Engineering a nanobody against bacterial glutaredoxin

The target is a bacterial glutaredoxin: MDSLILKNQITIFTTTYCPYCTFAKDFLTRNALPFVEIDVTGNTSFREDLVKKTGGRTTVPQIFIGETSIGGYDDLMALSKTNNFEKLLKNAGIMLKNPLD

The starting nanobody, numbered sequentially along its chain, is: QVQLQESGGGLVQAGGSLRLSCAASGRTSILKAMGWFRQAPGKEREFVAAIFVDLPNSYDADSVKGRFAISRDNAKNTVYLQMNSLKPEDTAVYYCAAGRTGVISTNPRQYDYWGQGTQVTVSS

Here is the predicted structure of the unmutated complex.
């Protein structure tokens, strides 16, 4: 699990049939934010490890900016409306080229 | 259109090494990520490793971490998979994949282009 969550990237954990995962990926893609997607469909032990890593979150998507767990799609959208989003990205070595869309 | 051509597969003894190459041709400027999947008989295609074209970041599956290393040569539009400490369970057809978005994904559906595959066989 820890080898999948790296200091200098966005990581998103998803399943195959997940509308909010698609929404999160679309947001990242349209804003040219590179990310690593890890599909955990059918991987019960991996999902259990993810629950532990996030402090009890049982849903997808689970989104990390660098090593920081930011939650799911709704949390991403709320964070994106704050100055803290660009700060977290910069701390992870990720630069926004344009204002968020 | 983009074409991907794998090379470097073959037969190797357990503990040995191979280096796979994947050369991209055509409209390669649209590619943002490239990587490797593998498929053993009777199994689904499994993610191995991928790398961003324009960023230094890469990602390796846990099953190969520490043994395999992905790298790229953008001047040649080529990615490499250095495979060390090979095990019989690494035996598979290895496929190169590439995508037009800045996404490295373990889901093969996220990749737009695929090579035809190269066989890697690791004897015990």
């Amino acid at each position: 699990m820890d080898s999948l969550i790296l200091k200098n990237q966005i990581t998103i954990f998803t399943t195959t049939y997940c509308p909010y995962c698609t929404f999160a990926k679309d947001f990242l893609t349209r804003n040219a934010l590179p990310f690593v997607e890890i599909d955990v469909t059918g991987n019960t032990s991996f999902r259990e490890d993810l629950v532990k890593k996030t402090g009890g979150r049982t849903t997808v998507p689970q989104i990390f900016i660098g090593e920081t767990s930011i939650g799911g799609y709704d949390d991403l959208m709320a964070l994106s409306k704050t100055n803290n989003f660009e700060k977290l990205l910069k701390n992870a070595g990720i630069m926004l080229k344009n204002p968020l869309d | 259109q983009v074409q991907l051509q794998e090379s470097g597969g073959g037969l190797v003894q357990a503990g040995g090494s191979l280096r796979l190459s994947c050369a991209a041709s055509g409209r390669t400027s649209i590619l943002k990520a490239m990587g490797w999947f593998r498929q053993a008989p009777g199994k689904e295609r499994e993610f191995v490793a991928a790398i961003f074209v324009d960023l230094p970041n890469s990602y390796d599956a846990d099953s190969v971490k520490g043994r395999f290393a992905i790298s790229r040569d953008n001047a040649k539009n080529t990615v490499y998979l250095q495979m060390n400490s090979l095990k019989p369970e690494d035996t598979a057809v290895y496929y190169c994949a590439a995508g037009r978005t800045g996404v490295i994904s373990t889901n093969p559906r996220q990749y737009d282009y695929w090579g035809q595959g190269t066989q890697v066989t690791v004897s015990s």

All structures and binding effects described here are predicted by computer, not measured in a laboratory.

Hypothetically, would Val103Ser, Asn107Leu and Pro108Ala in CDR3 make this binder worse or better? Val103 rests on target Phe35, Asn107 grazes target Glu37 and Asp39, and Pro108 makes no lasting contact. The prediction is worse. Ser103 still meets Phe35 and Leu107 lies against Asp39, plausibly poor pairings of polar with nonpolar groups.

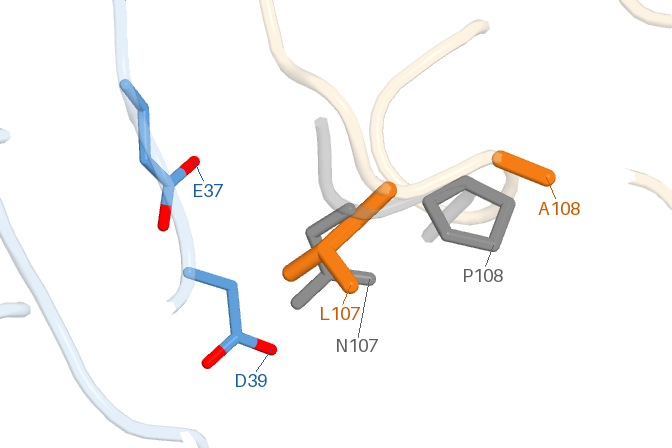
Asn107Leu and Pro108Ala, with old side chains gray, new ones orange, and target Glu37 and Asp39 blue. Only one of the repeated predictions is pictured each time, with dashes for its possible hydrogen bonds; the text goes by what most predictions agree on, which may be fewer bonds.

What is the binding outcome of Val103Leu alone, enlarging the side chain on target Phe35? A predicted reduction. Leucine keeps the same partner, so the contacts do not explain the loss.

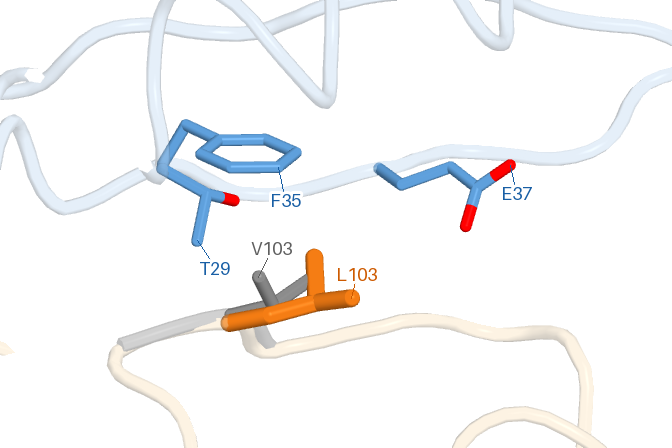
Val103Leu with target Thr29, Phe35 and Glu37.

Would a mutant with Leu55Asp, Gly102Asp and Ser105Thr be preferred over the incumbent, the best design so far? Leu55 in CDR2 touches target Pro34; in CDR3, Gly102 hydrogen-bonds backbone to backbone with target Phe35, and Ser105 bonds to target Glu37. No; predicted binding is about equal, and the incumbent stays. The nanobody docks differently, with both aspartates against target Lys97, Asp102 forming a salt bridge, and Thr105 bonding to the backbone of target Gly93. These gains may simply offset the losses.

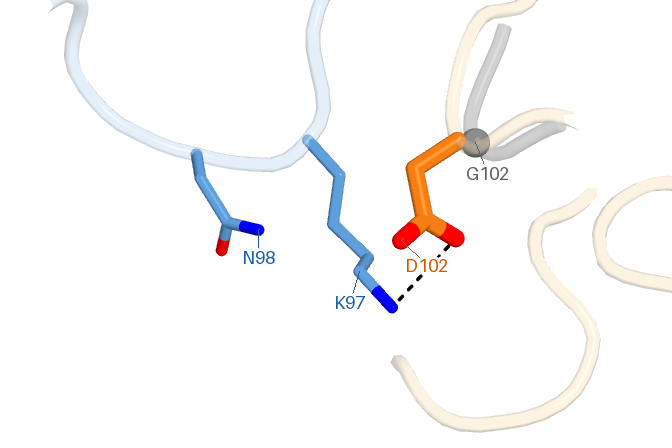
Gly102Asp with target Lys97 and Asn98, the old binder laid onto the new pose.

Would Ile104Leu, Ser105Gly and Gln110Ser in CDR3 weaken or strengthen binding? Ile104 touches target Val36 and pairs with the backbone of target Phe35 and Glu37, Ser105 bonds to Glu37, and Gln110 brushes target Lys25 and Glu37. Predicted binding is far weaker. No reliable pose emerges, perhaps because the backbone pairing is disturbed.

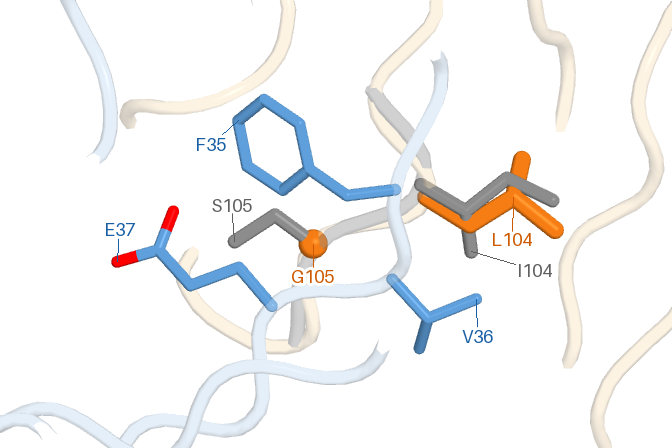
Ile104Leu and Ser105Gly with target Phe35, Val36 and Glu37.

What comes of Leu55Ile and Ser105Ala, at the contacts with target Pro34 and Glu37? A large reduction in modelled binding. Both new residues touch the old partners, but alanine lacks serine's hydroxyl. The lost hydrogen bond to Glu37 is a likely cause, though Ile55 may contribute.

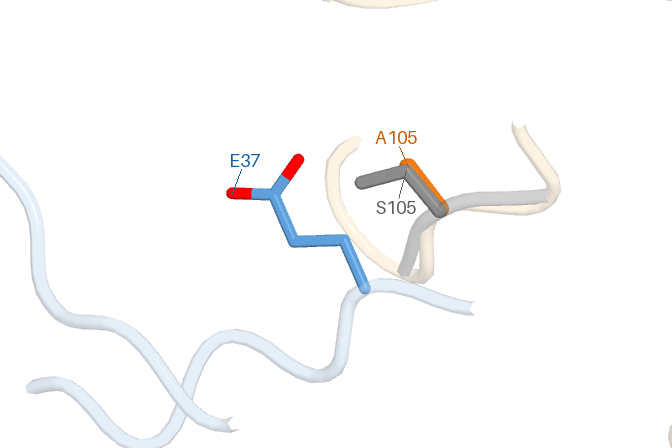
Ser105Ala with target Glu37.

Would Leu55Trp with Ser105Tyr, placing rings at those same Pro34 and Glu37 contacts, be preferred? No, the incumbent is predicted to bind far better. The mutant cannot be placed with confidence, possibly because one or both rings are too bulky.

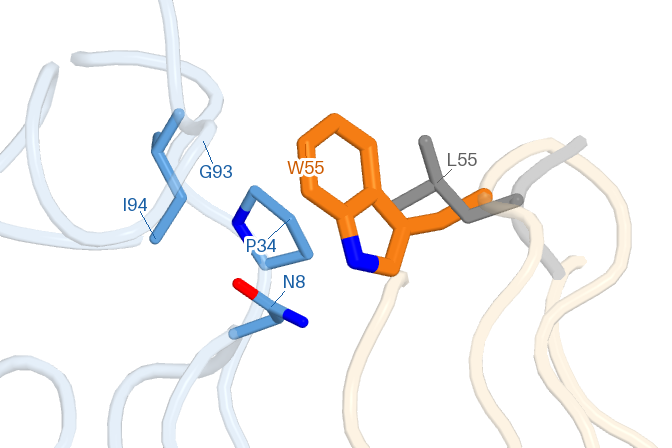
Leu55Trp with target Asn8, Pro34, Gly93 and Ile94.

Would Asn57Leu, replacing a CDR2 residue that hydrogen-bonds to the backbone and side chain of target Asn8, make the binder worse or better? Far worse, by prediction. No dependable pose remains. Leucine's side chain cannot hydrogen-bond, which suggests that this polar link anchors the loop.

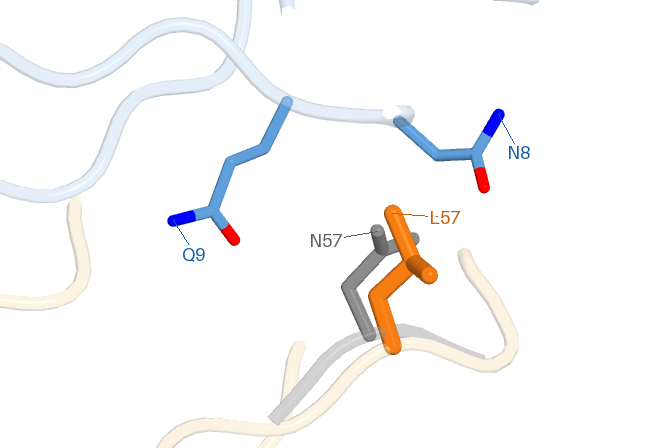
Asn57Leu with target Asn8 and Gln9.

What is the outcome of Leu55Arg and Tyr59Phe in CDR2, where Leu55 meets target Pro34 and Tyr59 lies on target Leu4, Val36 and Ile38? A predicted improvement, and both substitutions are carried forward. Arg55 keeps Pro34 and adds a hydrogen bond to the backbone of target Gly93, while Phe59 covers the same nonpolar patch without a hydroxyl. Either change could help.

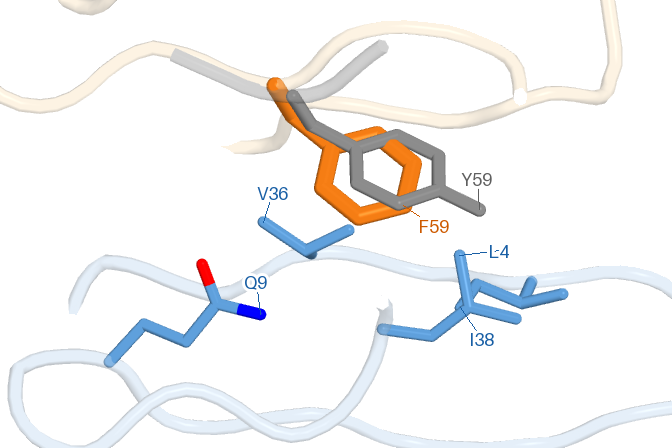
Tyr59Phe with target Leu4, Gln9, Val36 and Ile38.

Would Thr101Val, Val103Leu and Pro108Ala in CDR3 be preferred over this new incumbent? Thr101 touches Thr29 on a target helix, Val103 touches target Phe35, and Pro108 has no steady partner. Yes, the mutant is expected to bind better and becomes the incumbent. Val101 keeps Thr29, Leu103 reaches target Glu37 as well as Phe35, and Ala108 stays unengaged. Since Val103Leu alone hurt earlier, either its companions supply the gain or its effect depends on its surroundings.

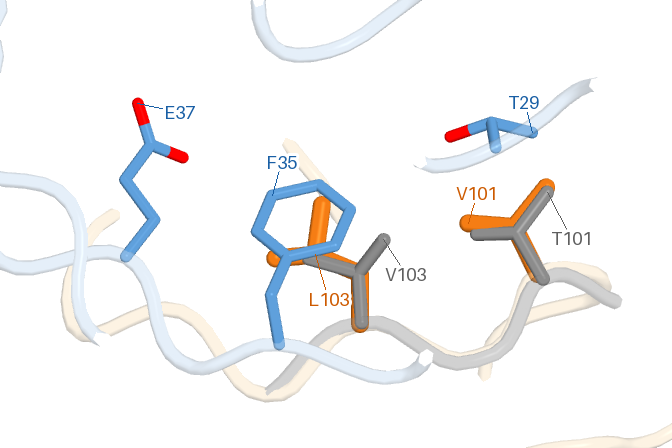
Val103Leu and Thr101Val with target Thr29, Phe35 and Glu37.

Would Asn107Tyr, at a CDR3 residue that now hydrogen-bonds to target Asp39, hurt or help? It greatly hurts predicted binding. Tyrosine bonds to target Thr14, Thr15, Thr16 and Asp39, but binder Leu103 loses target Glu37 and binder Thr106 loses target Ile38. Fitting the ring may pull the loop away from more valuable packing.

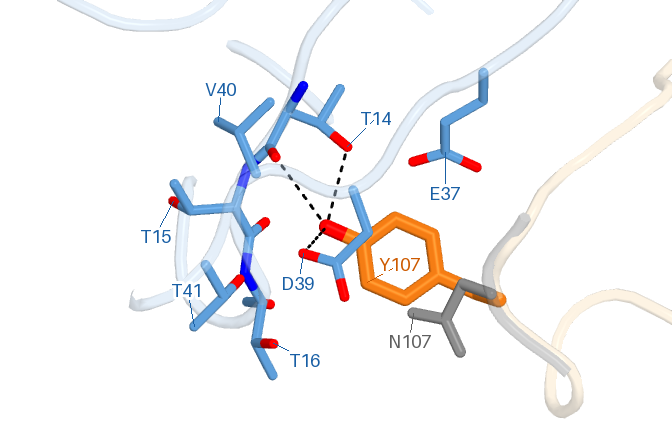
Asn107Tyr with target Thr14, Thr15, Thr16, Glu37 and Asp39.

What follows from Phe59Lys, replacing the ring on target Leu4, Val36 and Ile38? A large predicted reduction. Lysine retains only Ile38, and contacts elsewhere rearrange. A charged, flexible chain probably covers this nonpolar patch poorly.

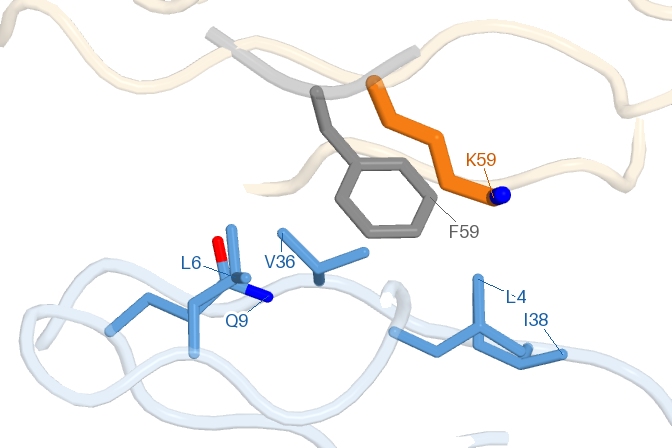
Phe59Lys with target Leu4, Val36 and Ile38.

Would Ile104His be preferred, at the residue that pairs with the backbone of target Phe35 and Glu37? No, the incumbent's computed binding is far better. The mutant has no convincing pose; a polar ring may fit badly beside target Val36 and unsettle the pairing.

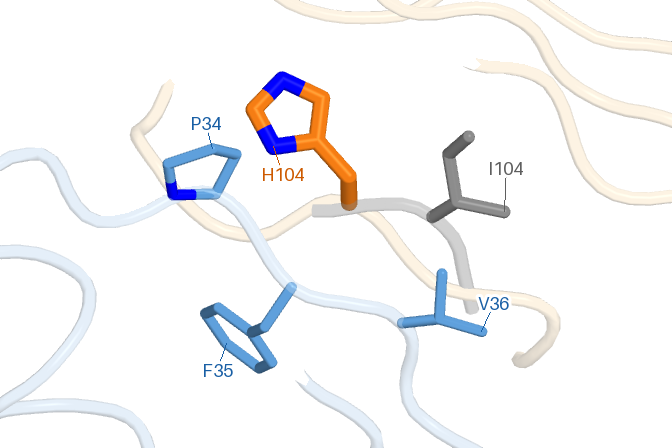
Ile104His laid onto the earlier design's pose, with target Pro34, Phe35 and Val36.

Would Phe59Tyr, restoring the hydroxyl on the ring against target Leu4, Val36 and Ile38, make binding worse or better? Worse, in the model. Tyrosine keeps those partners, and binder Arg55 gains a bond to the backbone of target Asn8. The hydroxyl may be costly to bury, which suggests that Tyr59Phe contributed to the earlier gain.

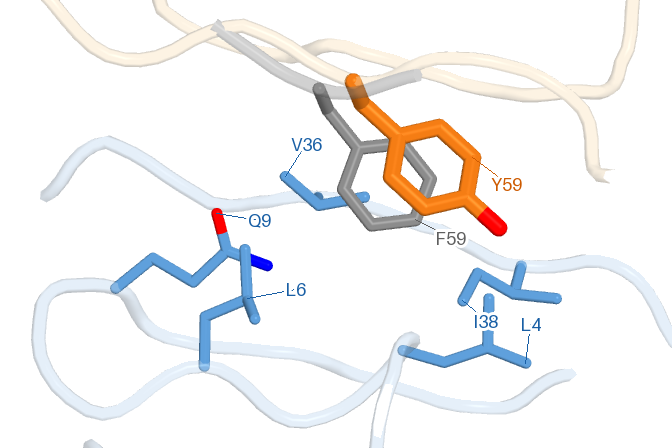
Phe59Tyr with target Leu4, Val36 and Ile38.

What happens when Phe59Tyr, on that same patch, is joined by Leu103Arg, where leucine lies against target Phe35 and Glu37? Predicted binding falls sharply. Tyr59 holds the patch, while Arg103 keeps only Phe35 and forms no salt bridge with Glu37. The loss exceeds that of Phe59Tyr alone, so arginine probably adds its own penalty.

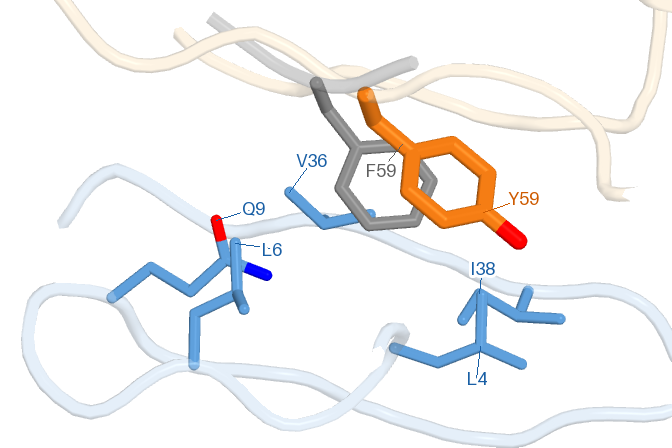
Phe59Tyr in the double mutant, with target Leu4, Val36 and Ile38.

Would Arg55Asn with Thr106Lys be preferred? Arg55 engages target Pro34 and Gly93, while Thr106 in CDR3 touches target Ile38 and bonds to the backbone of target Glu37 and Asp39. No, the incumbent is expected to bind far better. No trustworthy pose is found. Asparagine may be too short or lysine may crowd the strand, but their effects cannot be separated.

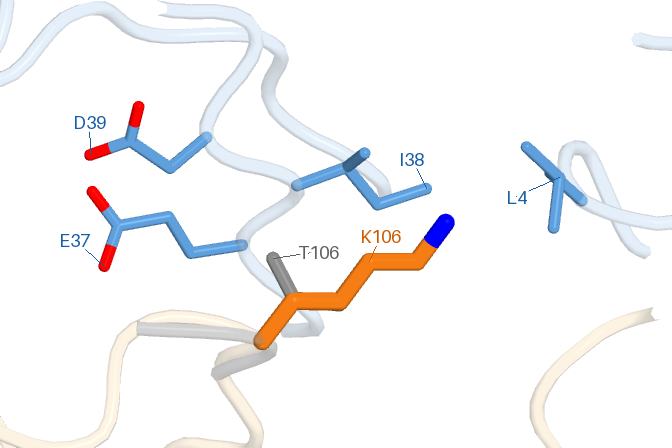
Thr106Lys laid onto the earlier design's pose, with target Glu37, Ile38 and Asp39.

Would Gly102Leu, adding a side chain where the backbone bonds to target Phe35, make the binder worse or better? The prediction is better, and the substitution is kept. Leu102 preserves that bond and settles against target Ala32 and Pro34. The added nonpolar packing apparently outweighs binder Phe52 losing its contact with Phe35.

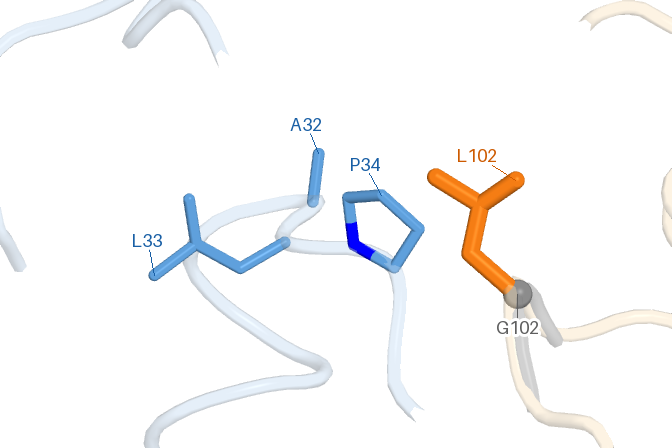
Gly102Leu with target Ala32, Leu33 and Pro34.

The best design overall, predicted to bind far better than the start and with a confidently modelled interface, carries Leu55Arg, Tyr59Phe, Thr101Val, Gly102Leu, Val103Leu and Pro108Ala: QVQLQESGGGLVQAGGSLRLSCAASGRTSILKAMGWFRQAPGKEREFVAAIFVDRPNSFDADSVKGRFAISRDNAKNTVYLQMNSLKPEDTAVYYCAAGRVLLISTNARQYDYWGQGTQVTVSS

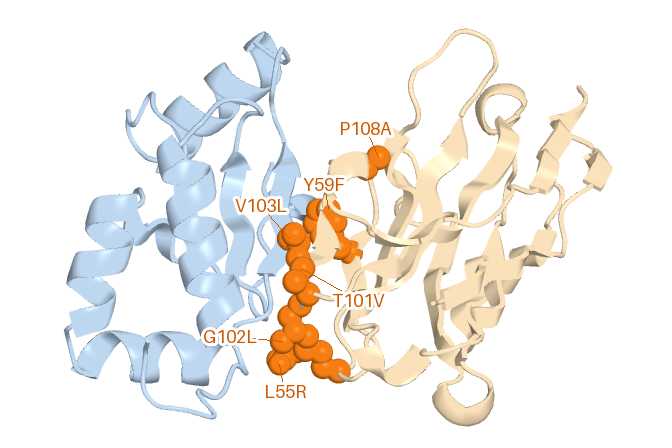
The final complex, with the target pale blue, the binder pale orange and the changed side chains as orange spheres.

The predictions favor a binder whose CDR3 backbone, at positions 102, 104 and 106, pairs with the target strand from Phe35 to Asp39. Along that stretch they favor keeping Ile104 and the small polar Ser105, Thr106 and Asn107, with leucine at 102 to cover target Ala32 and Pro34. Binder Val101, Leu103 and Ala108 are supported only as a group.

In CDR2, they favor Asn57 for its hydrogen bond to target Asn8 and phenylalanine at 59 for the nonpolar patch of target Leu4, Val36 and Ile38. Binder Arg55 reaches target Gly93, although its benefit is never isolated. They disfavor a hydroxyl or lysine at 59, arginine at 103, and bulky replacements from 104 to 107, even when these add contacts.